# Reading a nanobody interface on a Bacillota nucleotidyltransferase domain protein

The target, a nucleotidyltransferase domain-containing protein from Bacillota: MVRSFAEAAAVIRTTVMDKYPQVSRAFIFGSFADGVQTADSDLDVLIETRVAMGLSFLSLIQDIERAAGLVVDVITTRQALELESKFGYEITKKARIVYERAED

The starting binder, a 121-residue nanobody: QVQLVESGGGLVQAGGSLRLSCAASGFTLRGSFLHWYRQAPGKEREWVAAIRSTGSFIHYADSVKGRFTISRDNAKNTVYLQMNSLKPEDTAVYYCNVLRFIGEDGTVEYWGQGTQVTVSS

In silico complex, binder last:
Amino acid sequence: MVRSFAEAAAVIRTTVMDKYPQVSRAFIFGSFADGVQTADSDLDVLIETRVAMGLSFLSLIQDIERAAGLVVDVITTRQALELESKFGYEITKKARIVYERAED
Amino acid sequence: QVQLVESGGGLVQAGGSLRLSCAASGFTLRGSFLHWYRQAPGKEREWVAAIRSTGSFIHYADSVKGRFTISRDNAKNTVYLQMNSLKPEDTAVYYCNVLRFIGEDGTVEYWGQGTQVTVSS
């Protein structure tokens, strides 16, 4: 079971790199990004996609959960911006990057 | 079936306090974004406070910062709004809202029926 930011980052990067070419960047936010995670914390993941993932979105969540051994919530940058606009959330400012796909 | 039921409203003097509750049934609050809204007579419904079900991402409208505190108790499947230093302009029907994202682009919202808060001068 993942317990640190570094362990979570490694799981996300290895999951996304080869299997999910739709994902251009990935970030951690929430308690793991703030360094206040506990044994009961979810892992909050923010992804930027270049194309729609469709059913691969569910597969991504499941793969990260299986590898991390805890509950994982994934939202897209589009969803985060909607939350920030509607409700004043500060997700993107506090998110910490863990993966960025090289350009072509 | 999902239901959200607000309670704890009432009449209170300016400067007073109230604690609102929003009890969810038919699902757990886990994985949700939780909100309080309010609507004064003749006005549009406005957002007041937000919290993620994990307890993170707590945010408030500027008009209530420092006076209101949102919280939740996942074991009781309940969201709370502690309202202190109440003002007549806080008079409104207060609504609980739960937002869930479905996949990468779907959204489902649930609304309670509201609880009246009246602040007298």

On the target, the site spans acidic Asp42, Asp44 and Asp73, a hydrophobic stretch around Ile75, Leu83, Phe87 and Tyr89, and a patch near Met53 and Gln79. Numbering is sequential along each chain, with no antibody scheme. Substituted residues are always the binder's, and the partners they contact are the target's. All structures and binding outcomes here are computed, not measured.

## CDR3 and the charged patches

The first candidate is E104N+E109G. In CDR3, Glu104 lies against Ala52, Met53 and Phe57 and hydrogen-bonds to the backbone of Met53 and Gly54, while Glu109 pairs with Lys86. Once this variant is considered, binding is expected to fall sharply relative to the starting design. No reliable pose emerges, so there are no new contacts to read. Losing both acidic anchors together may be the cause.

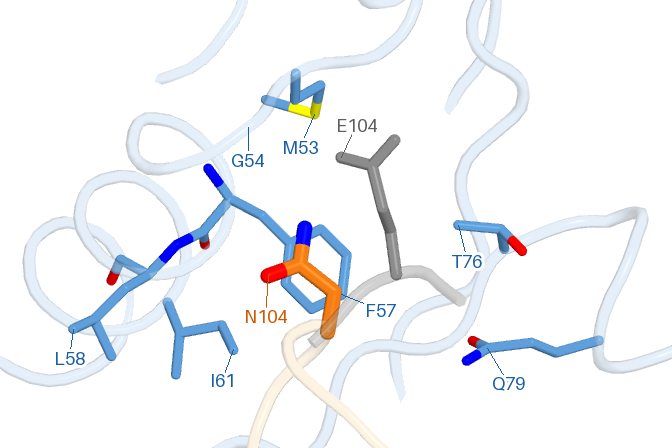
E104N laid onto the earlier pose near target Met53, Gly54 and Gln79, with the old side chain gray, the new one orange and target residues blue. In every panel, a dashed line is a polar contact in that particular model; the discussion ignores those that don't recur across predictions.

R52N replaces a CDR2 arginine that forms salt bridges with Asp44 and Asp73. Should it be adopted, the target is predicted to be held about as tightly, so the starting design stays. Asn52 only grazes the target, but binder Ser53 gains a hydrogen bond to Asp73, which may compensate.

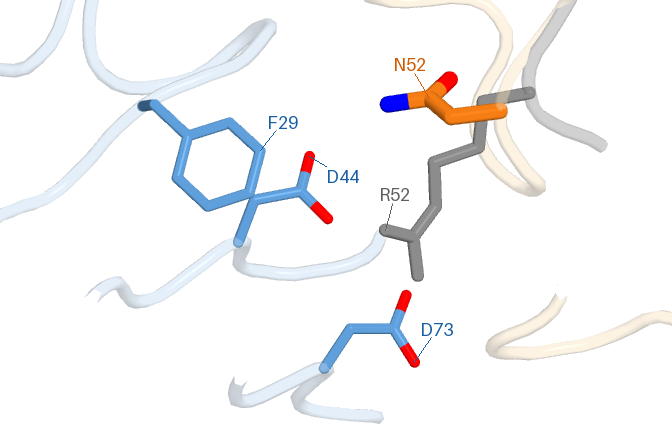
R52N beside target Phe29, Asp44 and Asp73.

G55R+T107I changes a CDR2 and a CDR3 position, neither in steady contact with the target. For this pair, predicted binding is much higher, and it becomes the running best. Ile107 settles against Glu82 and Leu83, Arg55 brushes Thr38, and binder Arg30 gains salt bridges to Glu65 and Asp73. A wider footprint plausibly helps, though neither substitution can be credited alone.

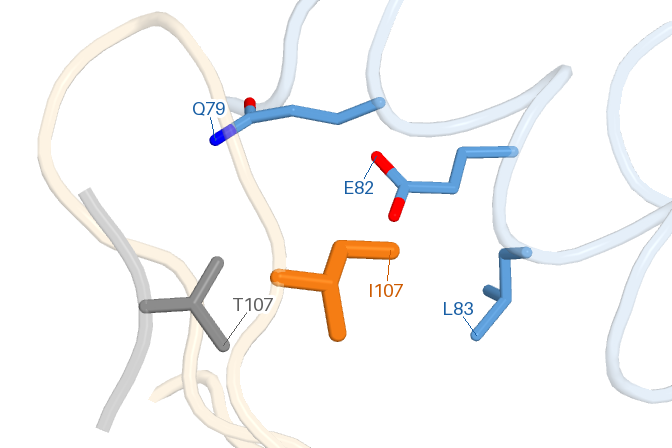
T107I with target Gln79, Glu82 and Leu83.

I107R swaps out that isoleucine on Glu82 and Leu83. Provided it is present, the binder's modelled hold tightens, so it is carried forward. Arg107 forms a salt bridge with Glu82, which may outweigh the like charge of nearby Lys86. The pose also shifts, moving binder Arg30 to Asp42 and binder Phe33 onto Phe29 and Ile75, so the gain may not be purely local.

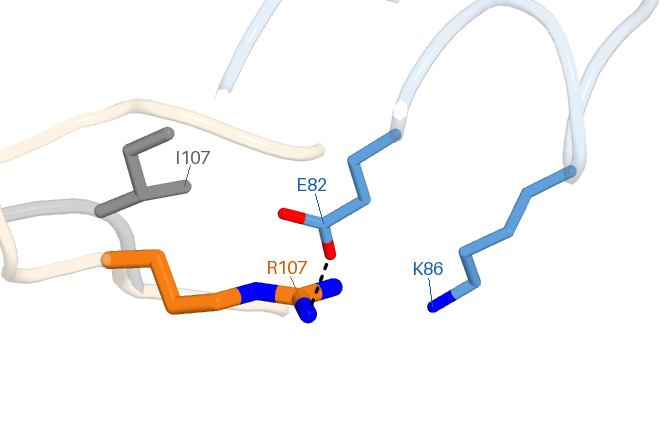
I107R near target Glu82 and Lys86, with the old binder laid onto the new pose.

## CDR2 between the target's Tyr89 and its aspartates

In A50Y+I51W, the outgoing Ala50 rests on Tyr89 and Ile51 hydrogen-bonds to it through the backbone. Owing to the pair, the complex is predicted to weaken greatly, and both are dropped. Tyr50 still meets Tyr89, but Trp51 has no lasting partner and binder Phe33 loses Phe29. Two large neighbouring rings may crowd this spot.

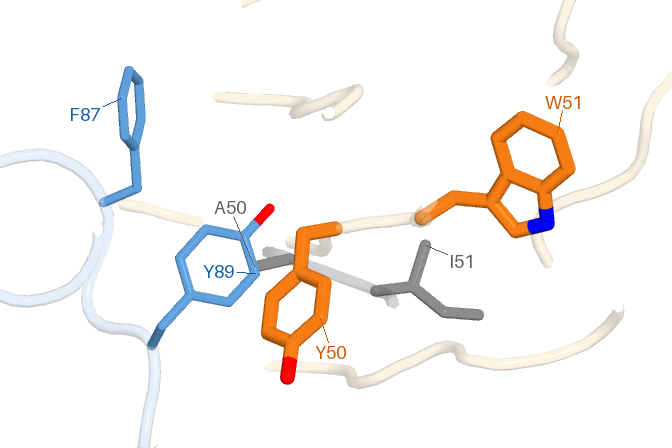
A50Y+I51W near target Phe87 and Tyr89.

R52S+G103D alters Arg52, paired with Asp44 and Asp73, and CDR3's Gly103, whose backbone bonds to Gln79. Relative to the running best, it is likely very detrimental to binding and is set aside. Ser52 loses the salt bridges, while Asp103 keeps its backbone bond and presses on target Phe57. Since R52N was tolerated earlier, a carboxylate against that ring is a reasonable suspect, though it is not isolated.

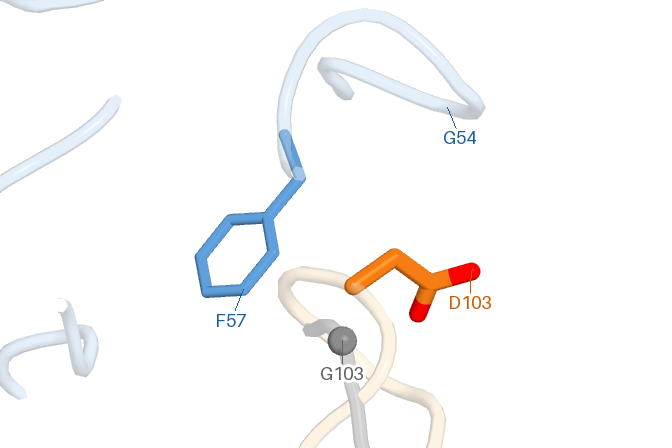
G103D beside target Gly54 and Phe57.

R52K+F57L revisits the same arginine along with the binder's own Phe57, which covers Phe29, Gly30, Asp34, Ile91 and Lys94. With this variant, binding is expected to increase, making it the running best. Lys52 reaches Asp42 as well as Asp44 and Asp73, and Leu57 sits on Phe29, Gly30 and Tyr89. A flexible amine and a smaller hydrophobe may together let CDR2 seat better.

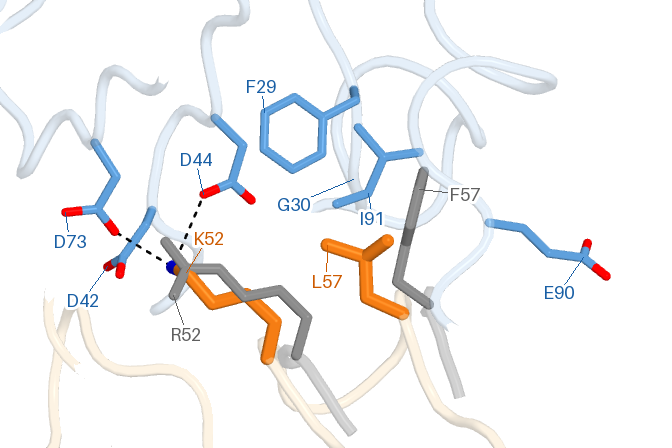
R52K+F57L among target Phe29, Gly30, Asp42, Asp44 and Asp73.

## The rim of the site

R30I removes a CDR1 arginine that pairs with Asp42, bonds to the Asp40 backbone and leans on Val71. Should it be adopted, the predicted hold is about equally tight, and Arg30 stays. Ile30 keeps only Val71, suggesting that these polar contacts add little net benefit.

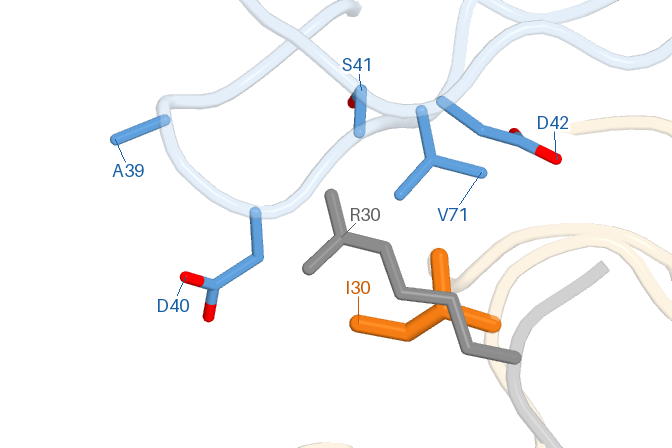
R30I near target Asp40, Asp42 and Val71.

I51V+D105V changes Ile51, now only skimming Tyr89, and Asp105, which pairs with Arg78. For this candidate, computed binding is steady, and the running best stands. Val51 still skims Tyr89, and Val105 merely brushes Gln79. The Arg78 salt bridge appears dispensable, perhaps because water competes for such charges.

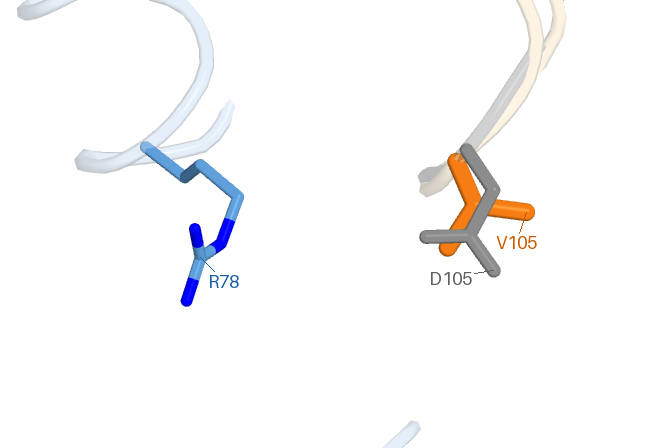
D105V beside target Arg78.

E104H tests the glutamate that lies on Ala52, Met53 and target Phe57 and bonds to the Met53 and Gly54 backbone. With histidine present, the binder's grip is predicted to stay as it is, so Glu104 remains. His104 hydrogen-bonds to Thr49 and lies against Ala52, Phe57 and Thr76. The charge seems optional if a replacement can both fill the space and find a polar partner.

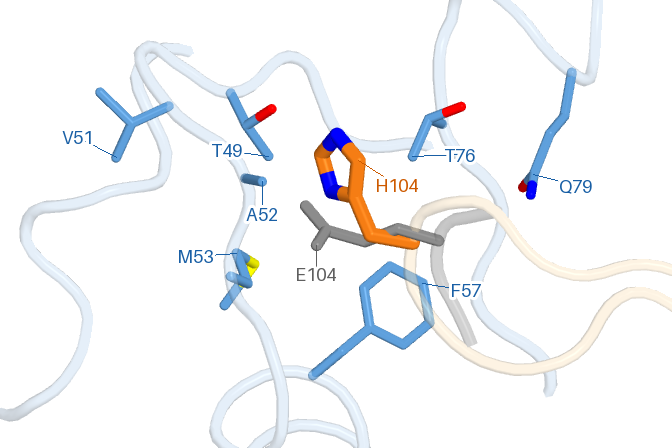
E104H with target Thr49, Ala52, Met53, Phe57 and Thr76.

## The hydrophobic centre

H35L replaces a CDR1 histidine that touches Phe87 and Tyr89 and hydrogen-bonds to the latter. Owing to this substitution, the modelled complex weakens, and His35 is kept. Leu35 retains only Phe87, and binder Trp47 loses that ring. Leucine has no polar side-chain group to offer the tyrosine, which probably explains the loss.

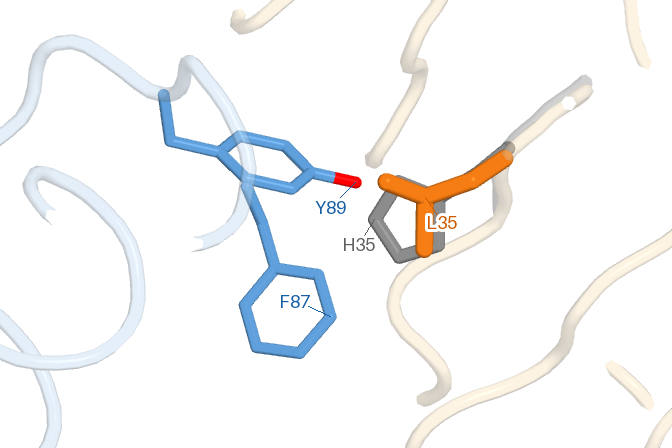
H35L against target Phe87 and Tyr89.

In F33L+S56R, the original Phe33 spans Ile75, Leu83 and Tyr89, while Ser56 nestles against Gly30 and Ser31 and bonds to Asp34. The pair is likely to harm binding severely and is not retained. Arg56 gains a salt bridge to Asp34, but Leu33 misses Ile75 and binder His35 lets go of Tyr89. An underfilled centre, extra bulk at 56, or both could be responsible.

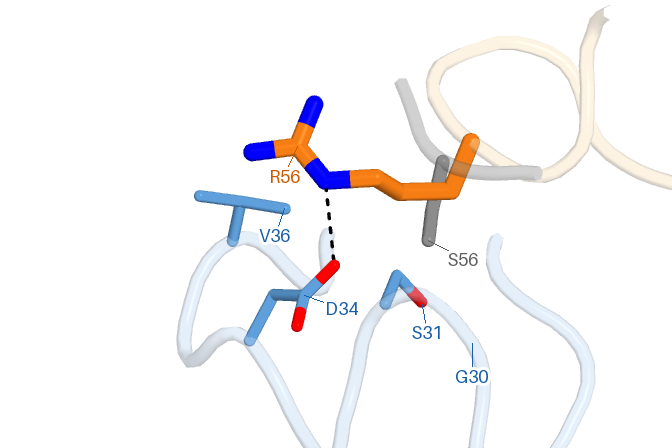
S56R near target Gly30, Ser31, Asp34 and Val36.

L57G+F101R changes Leu57, on Phe29, Gly30 and Tyr89, and CDR3's Phe101, on Ile75, Gln79 and Leu83. Once both are in place, binding is expected to drop steeply, so the running best is unchanged. Gly57 hardly reaches Tyr89, while Arg101 turns toward target Phe57 and Ile61 and pairs with Asp73. That ion pair apparently cannot repay the lost hydrophobic cover.

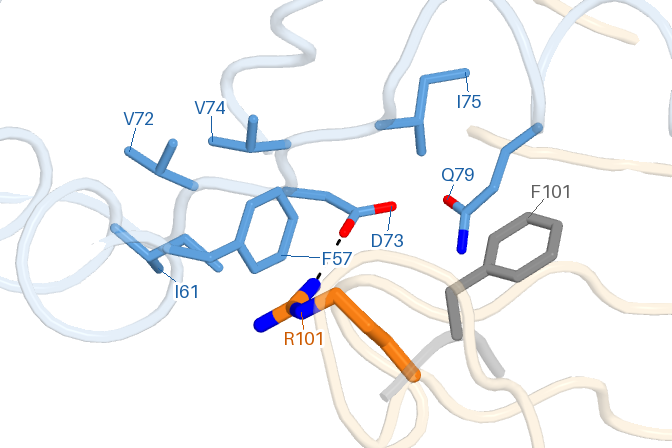
F101R among target Phe57, Ile61, Asp73, Ile75 and Gln79.

## Loop flanks and the CDR3 tip

I51Y puts a ring in place of the isoleucine skimming Tyr89. Should it be adopted, the target is predicted to be held just as tightly, and Ile51 stays. Tyr51 bonds to Tyr89 through its backbone, so the side chain may matter little. That hints that Tyr50 was the costlier half of A50Y+I51W, although tryptophan is bulkier than tyrosine.

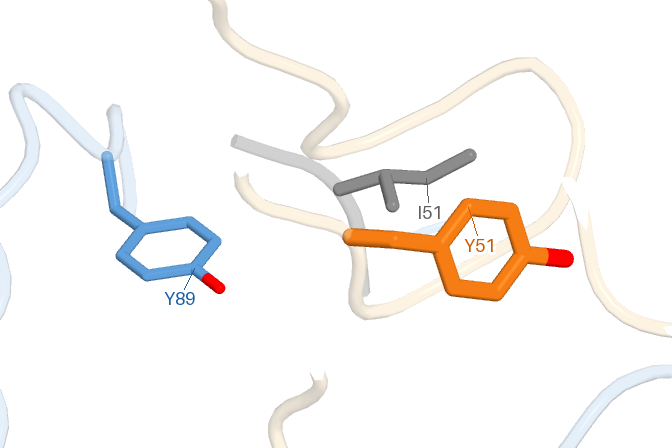
I51Y beside target Tyr89.

I51N+E104I combines that lightly engaged position with Glu104, the partner of the Met53 and Gly54 backbone. For this candidate, predicted binding is lower, and it is discarded. Asn51 makes a backbone bond to Tyr89. Ile104 touches target Phe57 and Thr76 and keeps its backbone bonds to Arg78 and Gln79, but its side chain cannot hydrogen-bond as glutamate and histidine do. That may be the cost, though Asn51 could share it.

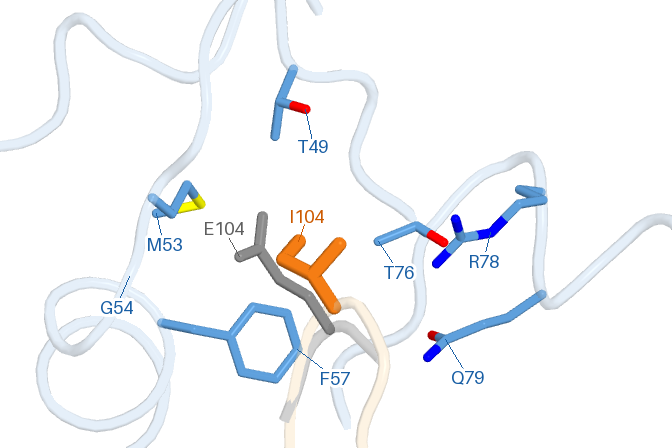
E104I near target Met53, Gly54, Phe57, Thr76 and Gln79.

G106S changes a CDR3 glycine in only faint contact with Gln79. Provided serine is present, the predicted hold tightens, giving a new running best. Ser106 is just as marginal, while binder Lys52 settles onto Asp73 and binder His59 bonds to the Gly88 backbone. Direct contacts at 106 do not explain the gain, though serine may stiffen the loop.

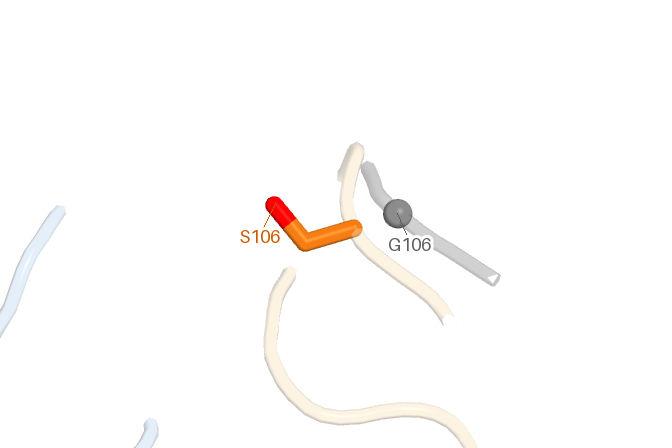
G106S, with no target residue close enough to be drawn.

F33W+R100K alters Phe33, on Phe29, Ile75, Leu83 and Tyr89, and Arg100, which bonds to the Val72 backbone. With both substitutions, the complex is computed to stay about as strong, and neither is kept. Trp33 adds Ile91 and a hydrogen bond to Asp73, while Lys100 has no stable partner. Gains and losses may cancel.

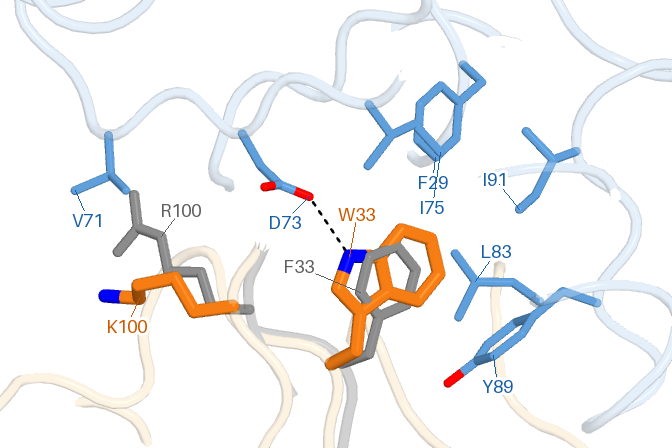
F33W+R100K with target Phe29, Asp73, Ile75, Leu83 and Tyr89.

S32A trims a CDR1 serine that scarcely reaches Asp42. It is likely neutral for binding, and Ser32 stays. Ala32 is equally peripheral, so the hydroxyl seems to contribute little.

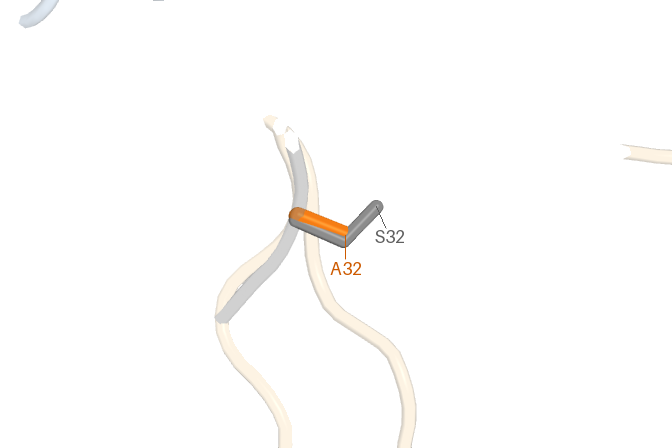
S32A, with no target residue near enough to show.

## The whole interface

The overall best carries R52K+G55R+F57L+G106S+T107R and is predicted to bind far better than the start, with a confidently modelled interface.

Its sequence: QVQLVESGGGLVQAGGSLRLSCAASGFTLRGSFLHWYRQAPGKEREWVAAIKSTRSLIHYADSVKGRFTISRDNAKNTVYLQMNSLKPEDTAVYYCNVLRFIGEDSRVEYWGQGTQVTVSS

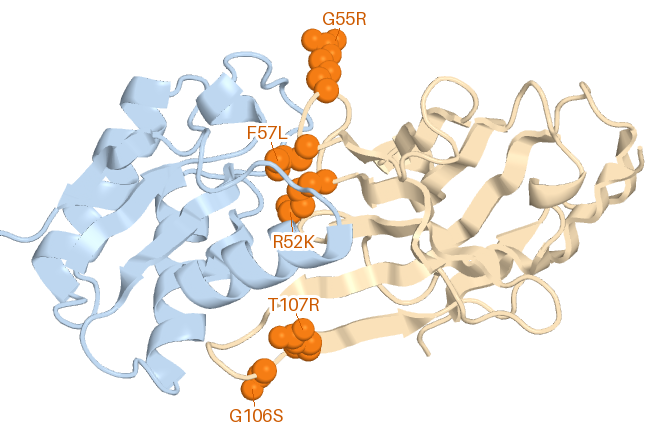
The final complex, with the target pale blue, the binder pale orange and side chains that differ from the start as orange spheres.

The predictions favor a well-filled hydrophobic centre: an aromatic at binder position 33 and Phe101 over the target's Ile75 and Leu83, Leu57 on its Phe29 and Gly30, and His35 hydrogen-bonded to its Tyr89. Around that centre, they favor Arg107 facing target Glu82, Ser106 in CDR3, and a side chain at 104 that both packs and hydrogen-bonds, such as glutamate or histidine. Lys52 suits the target's aspartates and Arg55 lies by its Val36 and Thr38, but each arrived with a partner substitution, and a charge at 52 is not always needed. Binder positions 30, 32, 51 and 105 look tolerant.

The clearest thing to avoid is losing the polar ring at 35. On the less certain evidence of paired substitutions, the predictions also disfavor shrinking 33 or 57 too far, adding bulk at 50 or 56, putting charge at 101 or 103, and removing the acids at 104 and 109 together. A new salt bridge is no guarantee of a predicted gain, especially when central packing is lost along the way.